Scientist: The site on this aldehyde-activating protein from Hydrogenophaga mixes small, nonpolar residues with charges of both signs. How does a nanobody cover the one while accommodating the other?

The target sequence is: MKSFTGGCLCGAIRYEITAEAGPSRICWCRDCQKISSNGTVNVIFPSDAIQITGAPGQHEKTADSGNTVTRRFCPSCGSQLFSDSSGRPGLTVVRVGTLDEPSAVRPTTNIWVASAPSWACVDPSLEQFEGAPVVAPQPKT

The starting nanobody is: DVQLVESGGGLVQPGGSLRLSCAASESLSSNALMAWYRQGPGEQRELVAVIFSDDDAYYADSVKGRFTISRDNAKNMVYLLMSNLRPEDTAVYYCNRDGYEPWGQGTQVTVSS

Predicted complex (target, then binder):
Amino acid sequence: MKSFTGGCLCGAIRYEITAEAGPSRICWCRDCQKISSNGTVNVIFPSDAIQITGAPGQHEKTADSGNTVTRRFCPSCGSQLFSDSSGRPGLTVVRVGTLDEPSAVRPTTNIWVASAPSWACVDPSLEQFEGAPVVAPQPKT
Amino acid sequence: DVQLVESGGGLVQPGGSLRLSCAASESLSSNALMAWYRQGPGEQRELVAVIFSDDDAYYADSVKGRFTISRDNAKNMVYLLMSNLRPEDTAVYYCNRDGYEPWGQGTQVTVSS
Repeated sequence: MKSFTGGCLCGAIRYEITAEAGPSRICWCRDCQKISSNGTVNVIFPSDAIQITGAPGQHEKTADSGNTVTRRFCPSCGSQLFSDSSGRPGLTVVRVGTLDEPSAVRPTTNIWVASAPSWACVDPSLEQFEGAPVVAPQPKT
Repeated sequence: DVQLVESGGGLVQPGGSLRLSCAASESLSSNALMAWYRQGPGEQRELVAVIFSDDDAYYADSVKGRFTISRDNAKNMVYLLMSNLRPEDTAVYYCNRDGYEPWGQGTQVTVSS
């Protein structure tokens, strides 16, 4: 059984995850830039596999899609830890940098690269998406 | 440009089995996760199972040991094998990629005697 551990900078929030890691992506959307001052390196896990000790703060924002995005952080030190979207019930994004061993997860994709600032180092050997990691079909009229 | 079409639902007695299928219109990114969700009458849509890039899977506690998610990358298919079905498994089942809209019509599973 795979497990991961992590927490915030000050130690007030800790977590343990007992599941395989889902996709790991670097998100360059403007919200991610505001929380990380860069692309945000994320990994997806089932929400029920994450056990949290401590009391994270929360911030909600309604995206243009109508989905509510909830971001959880340490109120003592400010570390960003998790995000959830109402469009992905049962799945939670974890900030890879808060893992005790961040090298246990390897990002393979850059997303929302159209929003990346001109100085961003976006690894050209990784799969890239201008926006979300989908290509929508053209409707036929 | 990926379209997902669910099939394989139906009426089944308690203890029975069904195999749901999800056809994708083209190959998925190696980073895509595929999930089955279900929504019962008057309930919120809930996660049932997730398959990550290969054979790694996660199951909701309510279905663990009874349901199996799998994929066939050569055919662009994702499956949900449901066994030992119970009345509380009655729901519309949806296949979904990474939580992106729109959600499809789903496939109805009804478990009743």

Colleague: We can follow that through substitutions, each trial being compared with the best design so far, the reference. All structures and outcomes here are computed predictions, not measurements.

Scientist: What do S29R and Y58G do to the starting nanobody?

Colleague: They rank far lower, with no reliable binding pose. Binder S29 has no stable contact to lose, but Y58 lies against target A19, P46 and A49. Glycine removes that ring, a plausible cause.

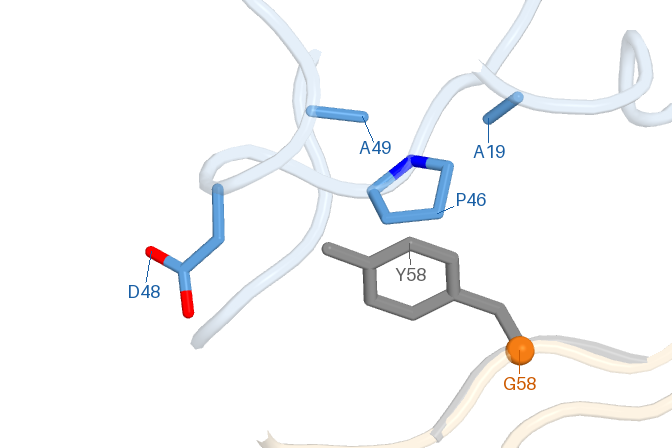
Y58G overlaid on the earlier pose near target A19, P46, D48 and A49, with the old side chain gray, the new residue orange and target residues blue. Here and below, any dashes link polar atoms that lie close in one sampled model; some don't hold up in repeat predictions, and the text doesn't count them.

Scientist: What about N31V with G99K?

Colleague: The pair comes out far behind, and its placement is uncertain. Valine cannot reproduce N31's hydrogen bond to target T108, and lysine may crowd the spot where G99 grazes target G87 and R88.

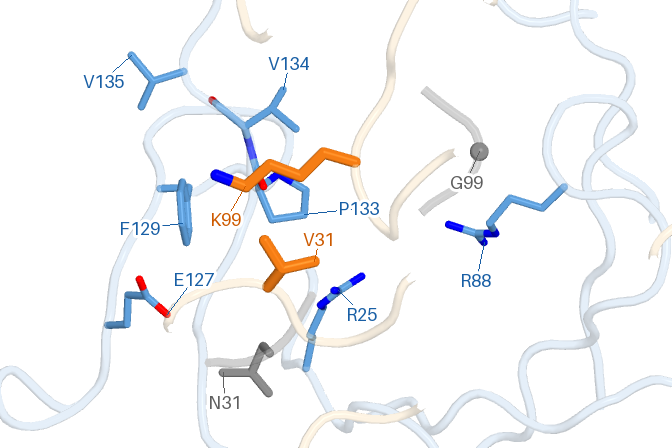
N31V and G99K overlaid on the earlier pose, near target R25, R88, E127 and P133.

Scientist: And F52Y with D98L?

Colleague: This also ranks far lower, without a dependable pose. Leucine cannot keep D98's salt bridge to target R25, while tyrosine adds a hydroxyl where F52 meets target E20, G22 and P46. Either could be responsible.

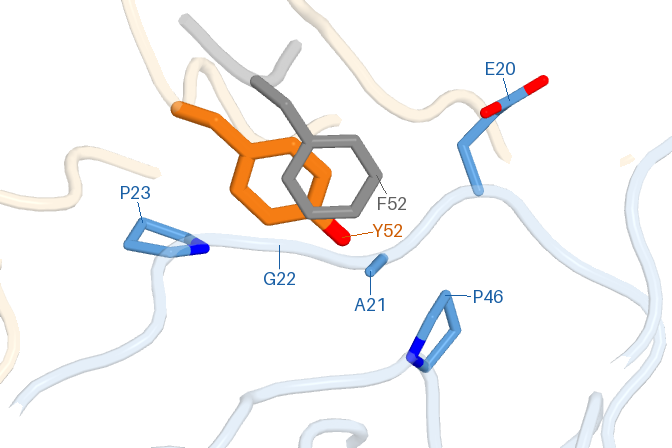
F52Y beside target E20, G22 and P46.

Scientist: How do N31D and Y58H fare?

Colleague: They are predicted to strengthen binding and become the reference. Binder residue 31 trades its hydrogen bond to target T108 for one to T109, touches P23 and forms a salt bridge with R25, despite the nearby negative E127. H58 keeps contact with target P46 and hydrogen-bonds to D48. Both offer plausible polar pairings, so neither gets sole credit.

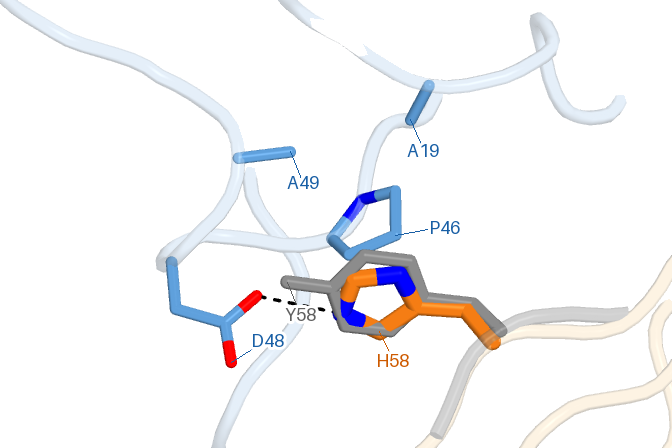
Y58H beside target A19, P46, D48 and A49.

Scientist: What happens with S29R and F52I?

Colleague: The ranking is essentially unchanged, so the reference stays. R29 gains a salt bridge to target E127, but binder D31 loses its bridge to target R25. I52 touches target E20 and P46, giving up A21 and G22. Gains and losses may cancel.

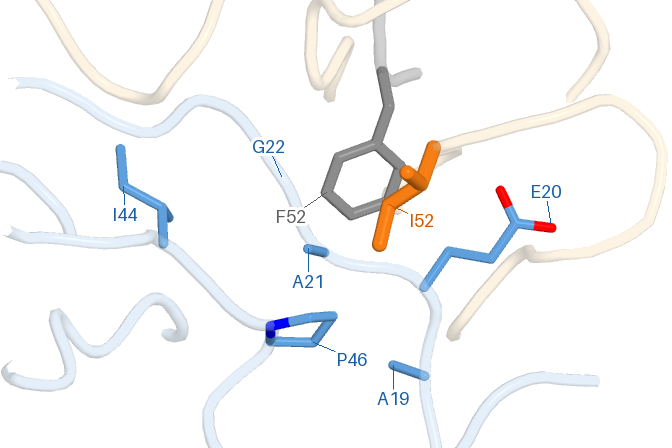
F52I beside target E20, A21, G22 and P46.

Scientist: And L28I with D56Y?

Colleague: The modelled interface improves, and both are carried forward. Binder residue 28 makes no lasting contact either way. Y56 replaces a negative charge beside target E20 with a ring resting on M1, A19 and E20. Less repulsion and broader packing are likely explanations, though the substitution is not tested alone.

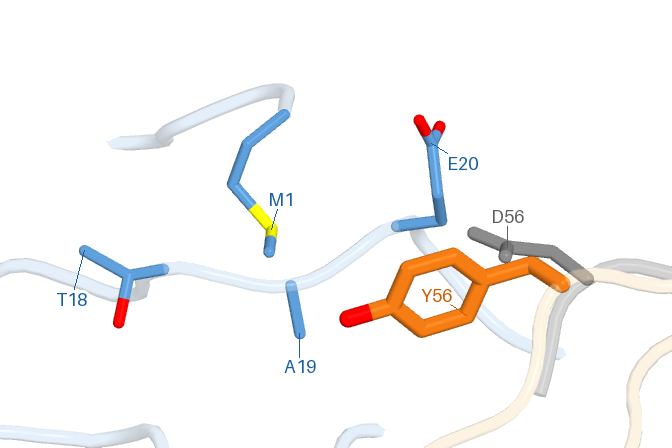
D56Y beside target M1, T18, A19 and E20.

Scientist: What do Y59F and D98E change?

Colleague: They come out about level and are not kept. Either ring at binder position 59 only brushes target D48. The longer E98 still pairs with target R25, reaches P23 and I44, and makes a backbone hydrogen bond with R88. However, binder D31 loses its salt bridge, perhaps because the acids compete for the same arginine.

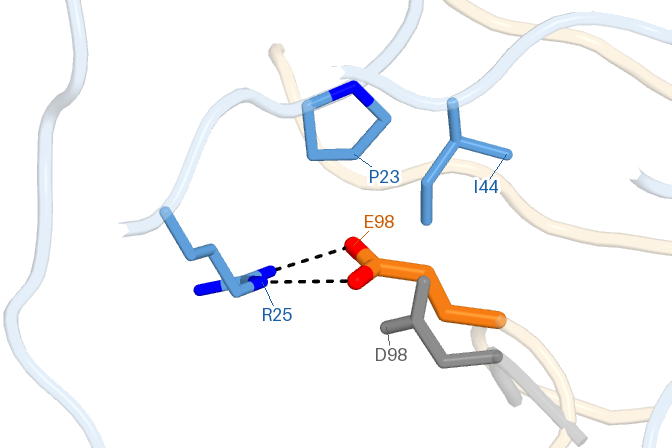
D98E beside target P23, R25 and I44.

Scientist: How about F52H and Y100R?

Colleague: The modelled interface deteriorates sharply, and the pose shifts. H52 touches target G22 and P23 but leaves E20, A21 and P46. Where Y100 covers target A132, P133 and V134, arginine reaches only V134. These largely nonpolar patches seem poorly suited to more polar replacements.

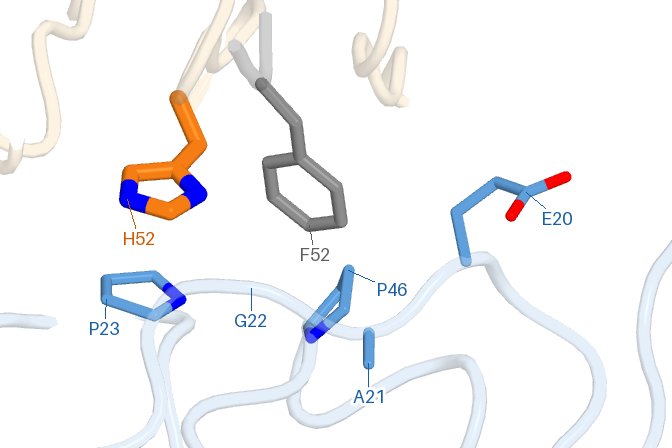
F52H beside target E20, A21, G22, P23 and P46.

Scientist: And Y56F with Y59Q?

Colleague: That variant ranks lower. F56 retains target E20 but loses M1 and A19, and Q59 gives up a faint contact with target D48. Binder H58 also stops packing against D48. Tyrosine's hydroxyl may help seat ring 56, although Y59Q could contribute.

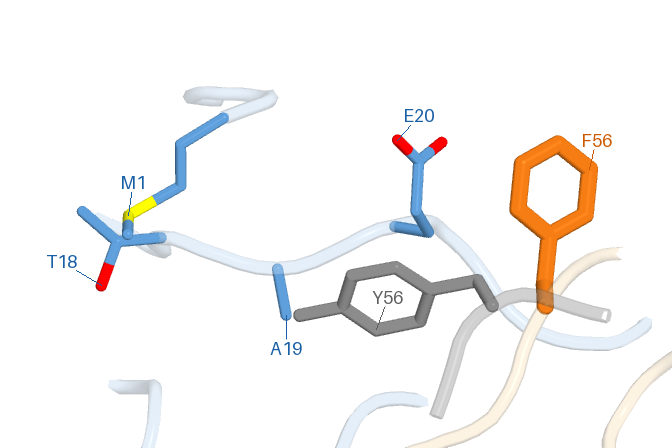
Y56F beside target M1, T18, A19 and E20.

Scientist: What follows from Y56T and H58M?

Colleague: They are predicted to weaken binding greatly. The short T56 makes no persistent target contact. M58 still touches target P46 but loses both packing and the hydrogen bond at D48, so this loop probably has much less hold.

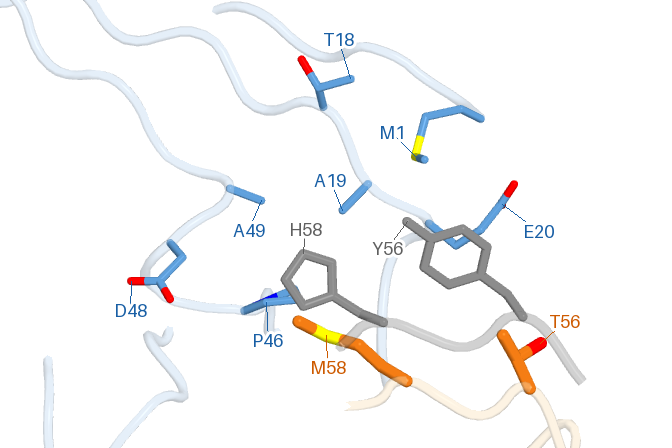
Y56T and H58M beside target M1, A19, E20, P46 and D48.

Scientist: Where do D31N and H58F land?

Colleague: Behind the reference in the prediction. Neutral N31 hydrogen-bonds with target R25, T109 and E127 but lacks the salt bridge. F58 keeps target P46 and cannot hydrogen-bond to D48. Binder F52 also slips off target E20, A21 and P46 toward P23. The new contacts apparently do not compensate.

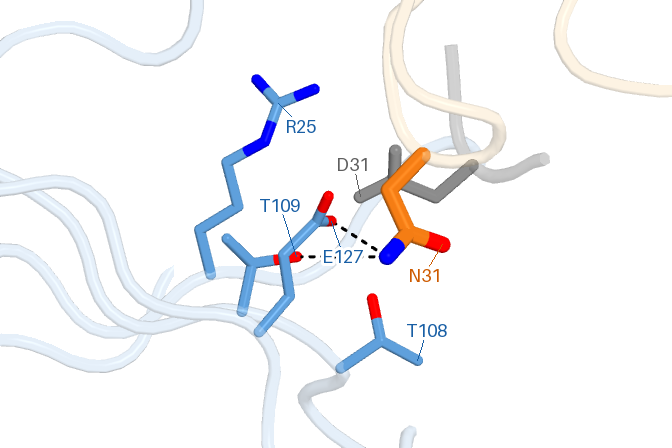
D31N beside target R25, T108, T109 and E127.

Scientist: What about L33V and Y100I?

Colleague: The prediction hardly moves, and the reference stands. V33 keeps target P23 but loses L91, while I100 keeps only target V134. Elsewhere, binder S29 picks up target F129 and binder D31 gains hydrogen bonds, which may offset the smaller side chains.

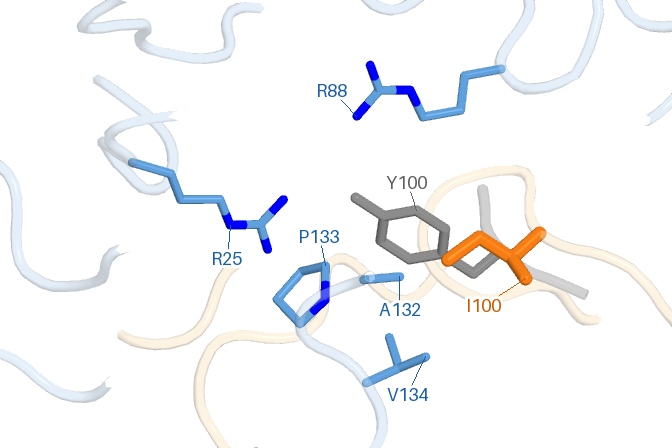
Y100I beside target A132, P133 and V134.

Scientist: And I28L with D54T?

Colleague: This comes out ahead and becomes the reference. Binder position 28 returns to leucine, still without a stable contact. T54 has none either, but it removes a negative charge near target E20, which plausibly eases repulsion. Binder D31 also regains target P23 and switches from T108 to T109, so the cause is not isolated.

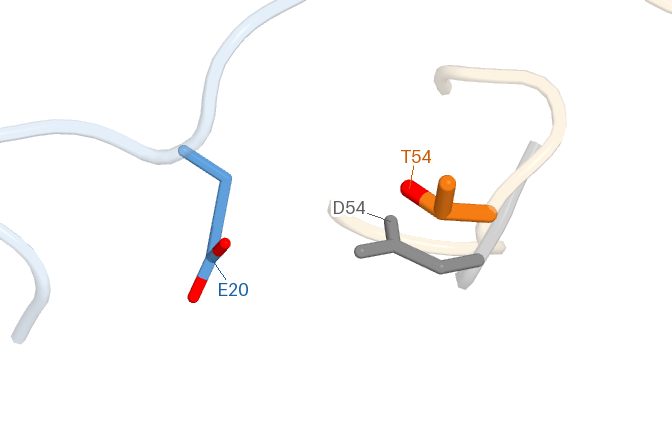
D54T beside target E20.

Scientist: How do L33A and Y56R compare?

Colleague: They rank far lower. A33 loses target L91, R56 loses target A19, and binder D98 loses its backbone hydrogen bond with target R88. R56 touches target E20 without forming a salt bridge, suggesting that opposite charge alone does not replace the ring's packing.

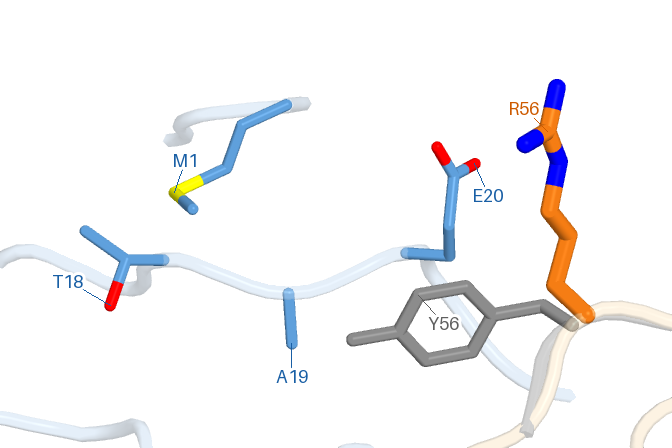
Y56R beside target M1, T18, A19 and E20.

Scientist: What about D31N and H58Y?

Colleague: Restoring these starting residues is predicted to weaken binding. N31 hydrogen-bonds with target R25 and T109 but loses the salt bridge and P23. Y58 covers target P46, D48 and A49 without histidine's hydrogen bond. That again supports D31 and H58 as a pair.

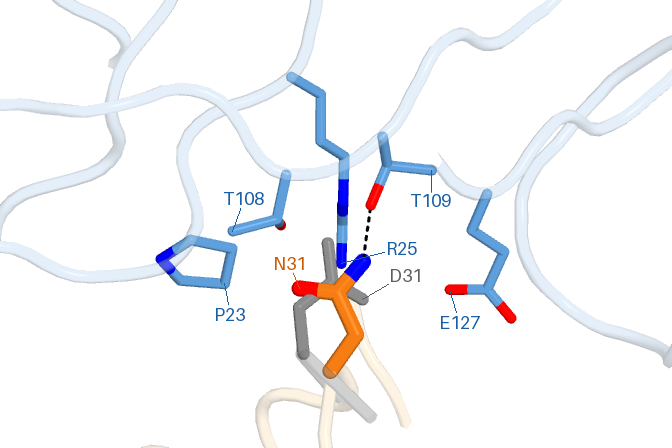
D31N beside target P23, R25, T109 and E127.

Scientist: And Y56L with D98P?

Colleague: The modelled interface deteriorates substantially. L56 keeps target E20 but not A19. P98 rests against target R88 and L91, sacrificing the R25 salt bridge and the backbone hydrogen bond with R88; proline has neither a charge nor an amide hydrogen. New hydrogen bonds from binder G99 and Y100 appear insufficient to compensate.

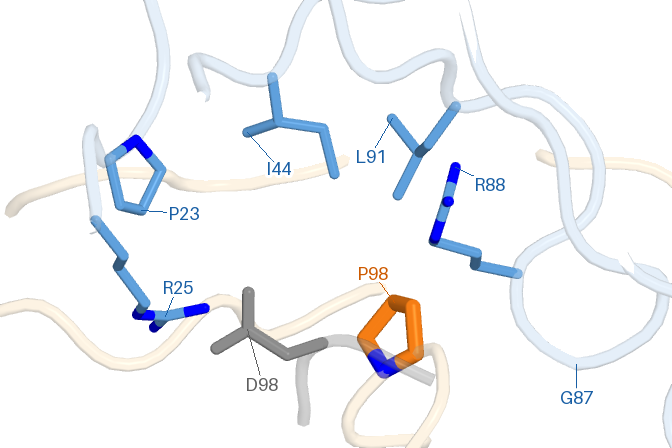
D98P beside target R25, G87, R88 and L91.

Scientist: Which design is best overall?

Colleague: The reference established by I28L and D54T, which ranks far higher than the start and has a confidently predicted interface. Its net substitutions are N31D, D54T, D56Y and Y58H.

Its sequence is: DVQLVESGGGLVQPGGSLRLSCAASESLSSDALMAWYRQGPGEQRELVAVIFSTDYAHYADSVKGRFTISRDNAKNMVYLLMSNLRPEDTAVYYCNRDGYEPWGQGTQVTVSS

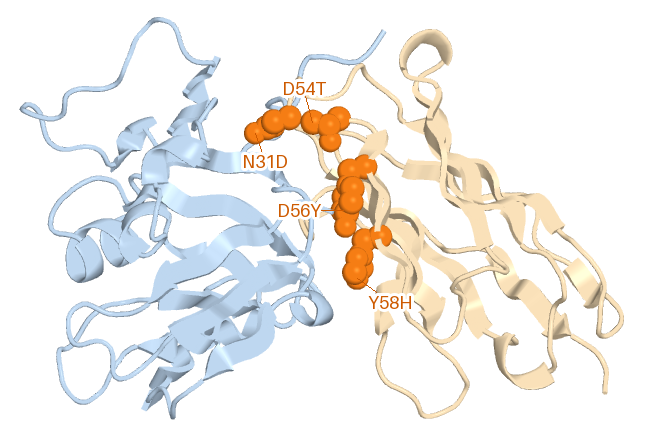
The final complex, with the target pale blue, the binder pale orange and side chains that differ from the start as orange spheres.

Scientist: So what does this target want from a binder?

Colleague: The predictions favor aspartates at binder positions 31 and 98, both pairing with target R25, and histidine at 58, hydrogen-bonding to target D48. They favor binder F52 over target A21, G22 and P46, and binder Y56 over target A19 and E20. Binder 33 and 100 suit hydrophobic side chains, with valine and isoleucine tolerated together. Binder Y37, L47 and V50 cover target P89 to L91, and binder R97 hydrogen-bonds to the backbone of target P133, though none of those positions is varied.

Because the substitutions come in pairs, individual preferences remain inferences. With that caution, the predictions favor avoiding acids at binder 54 and 56 near target E20, nonaromatic replacements at 56 and 58, more polar residues at 52 and 100, and loss of either acid facing target R25.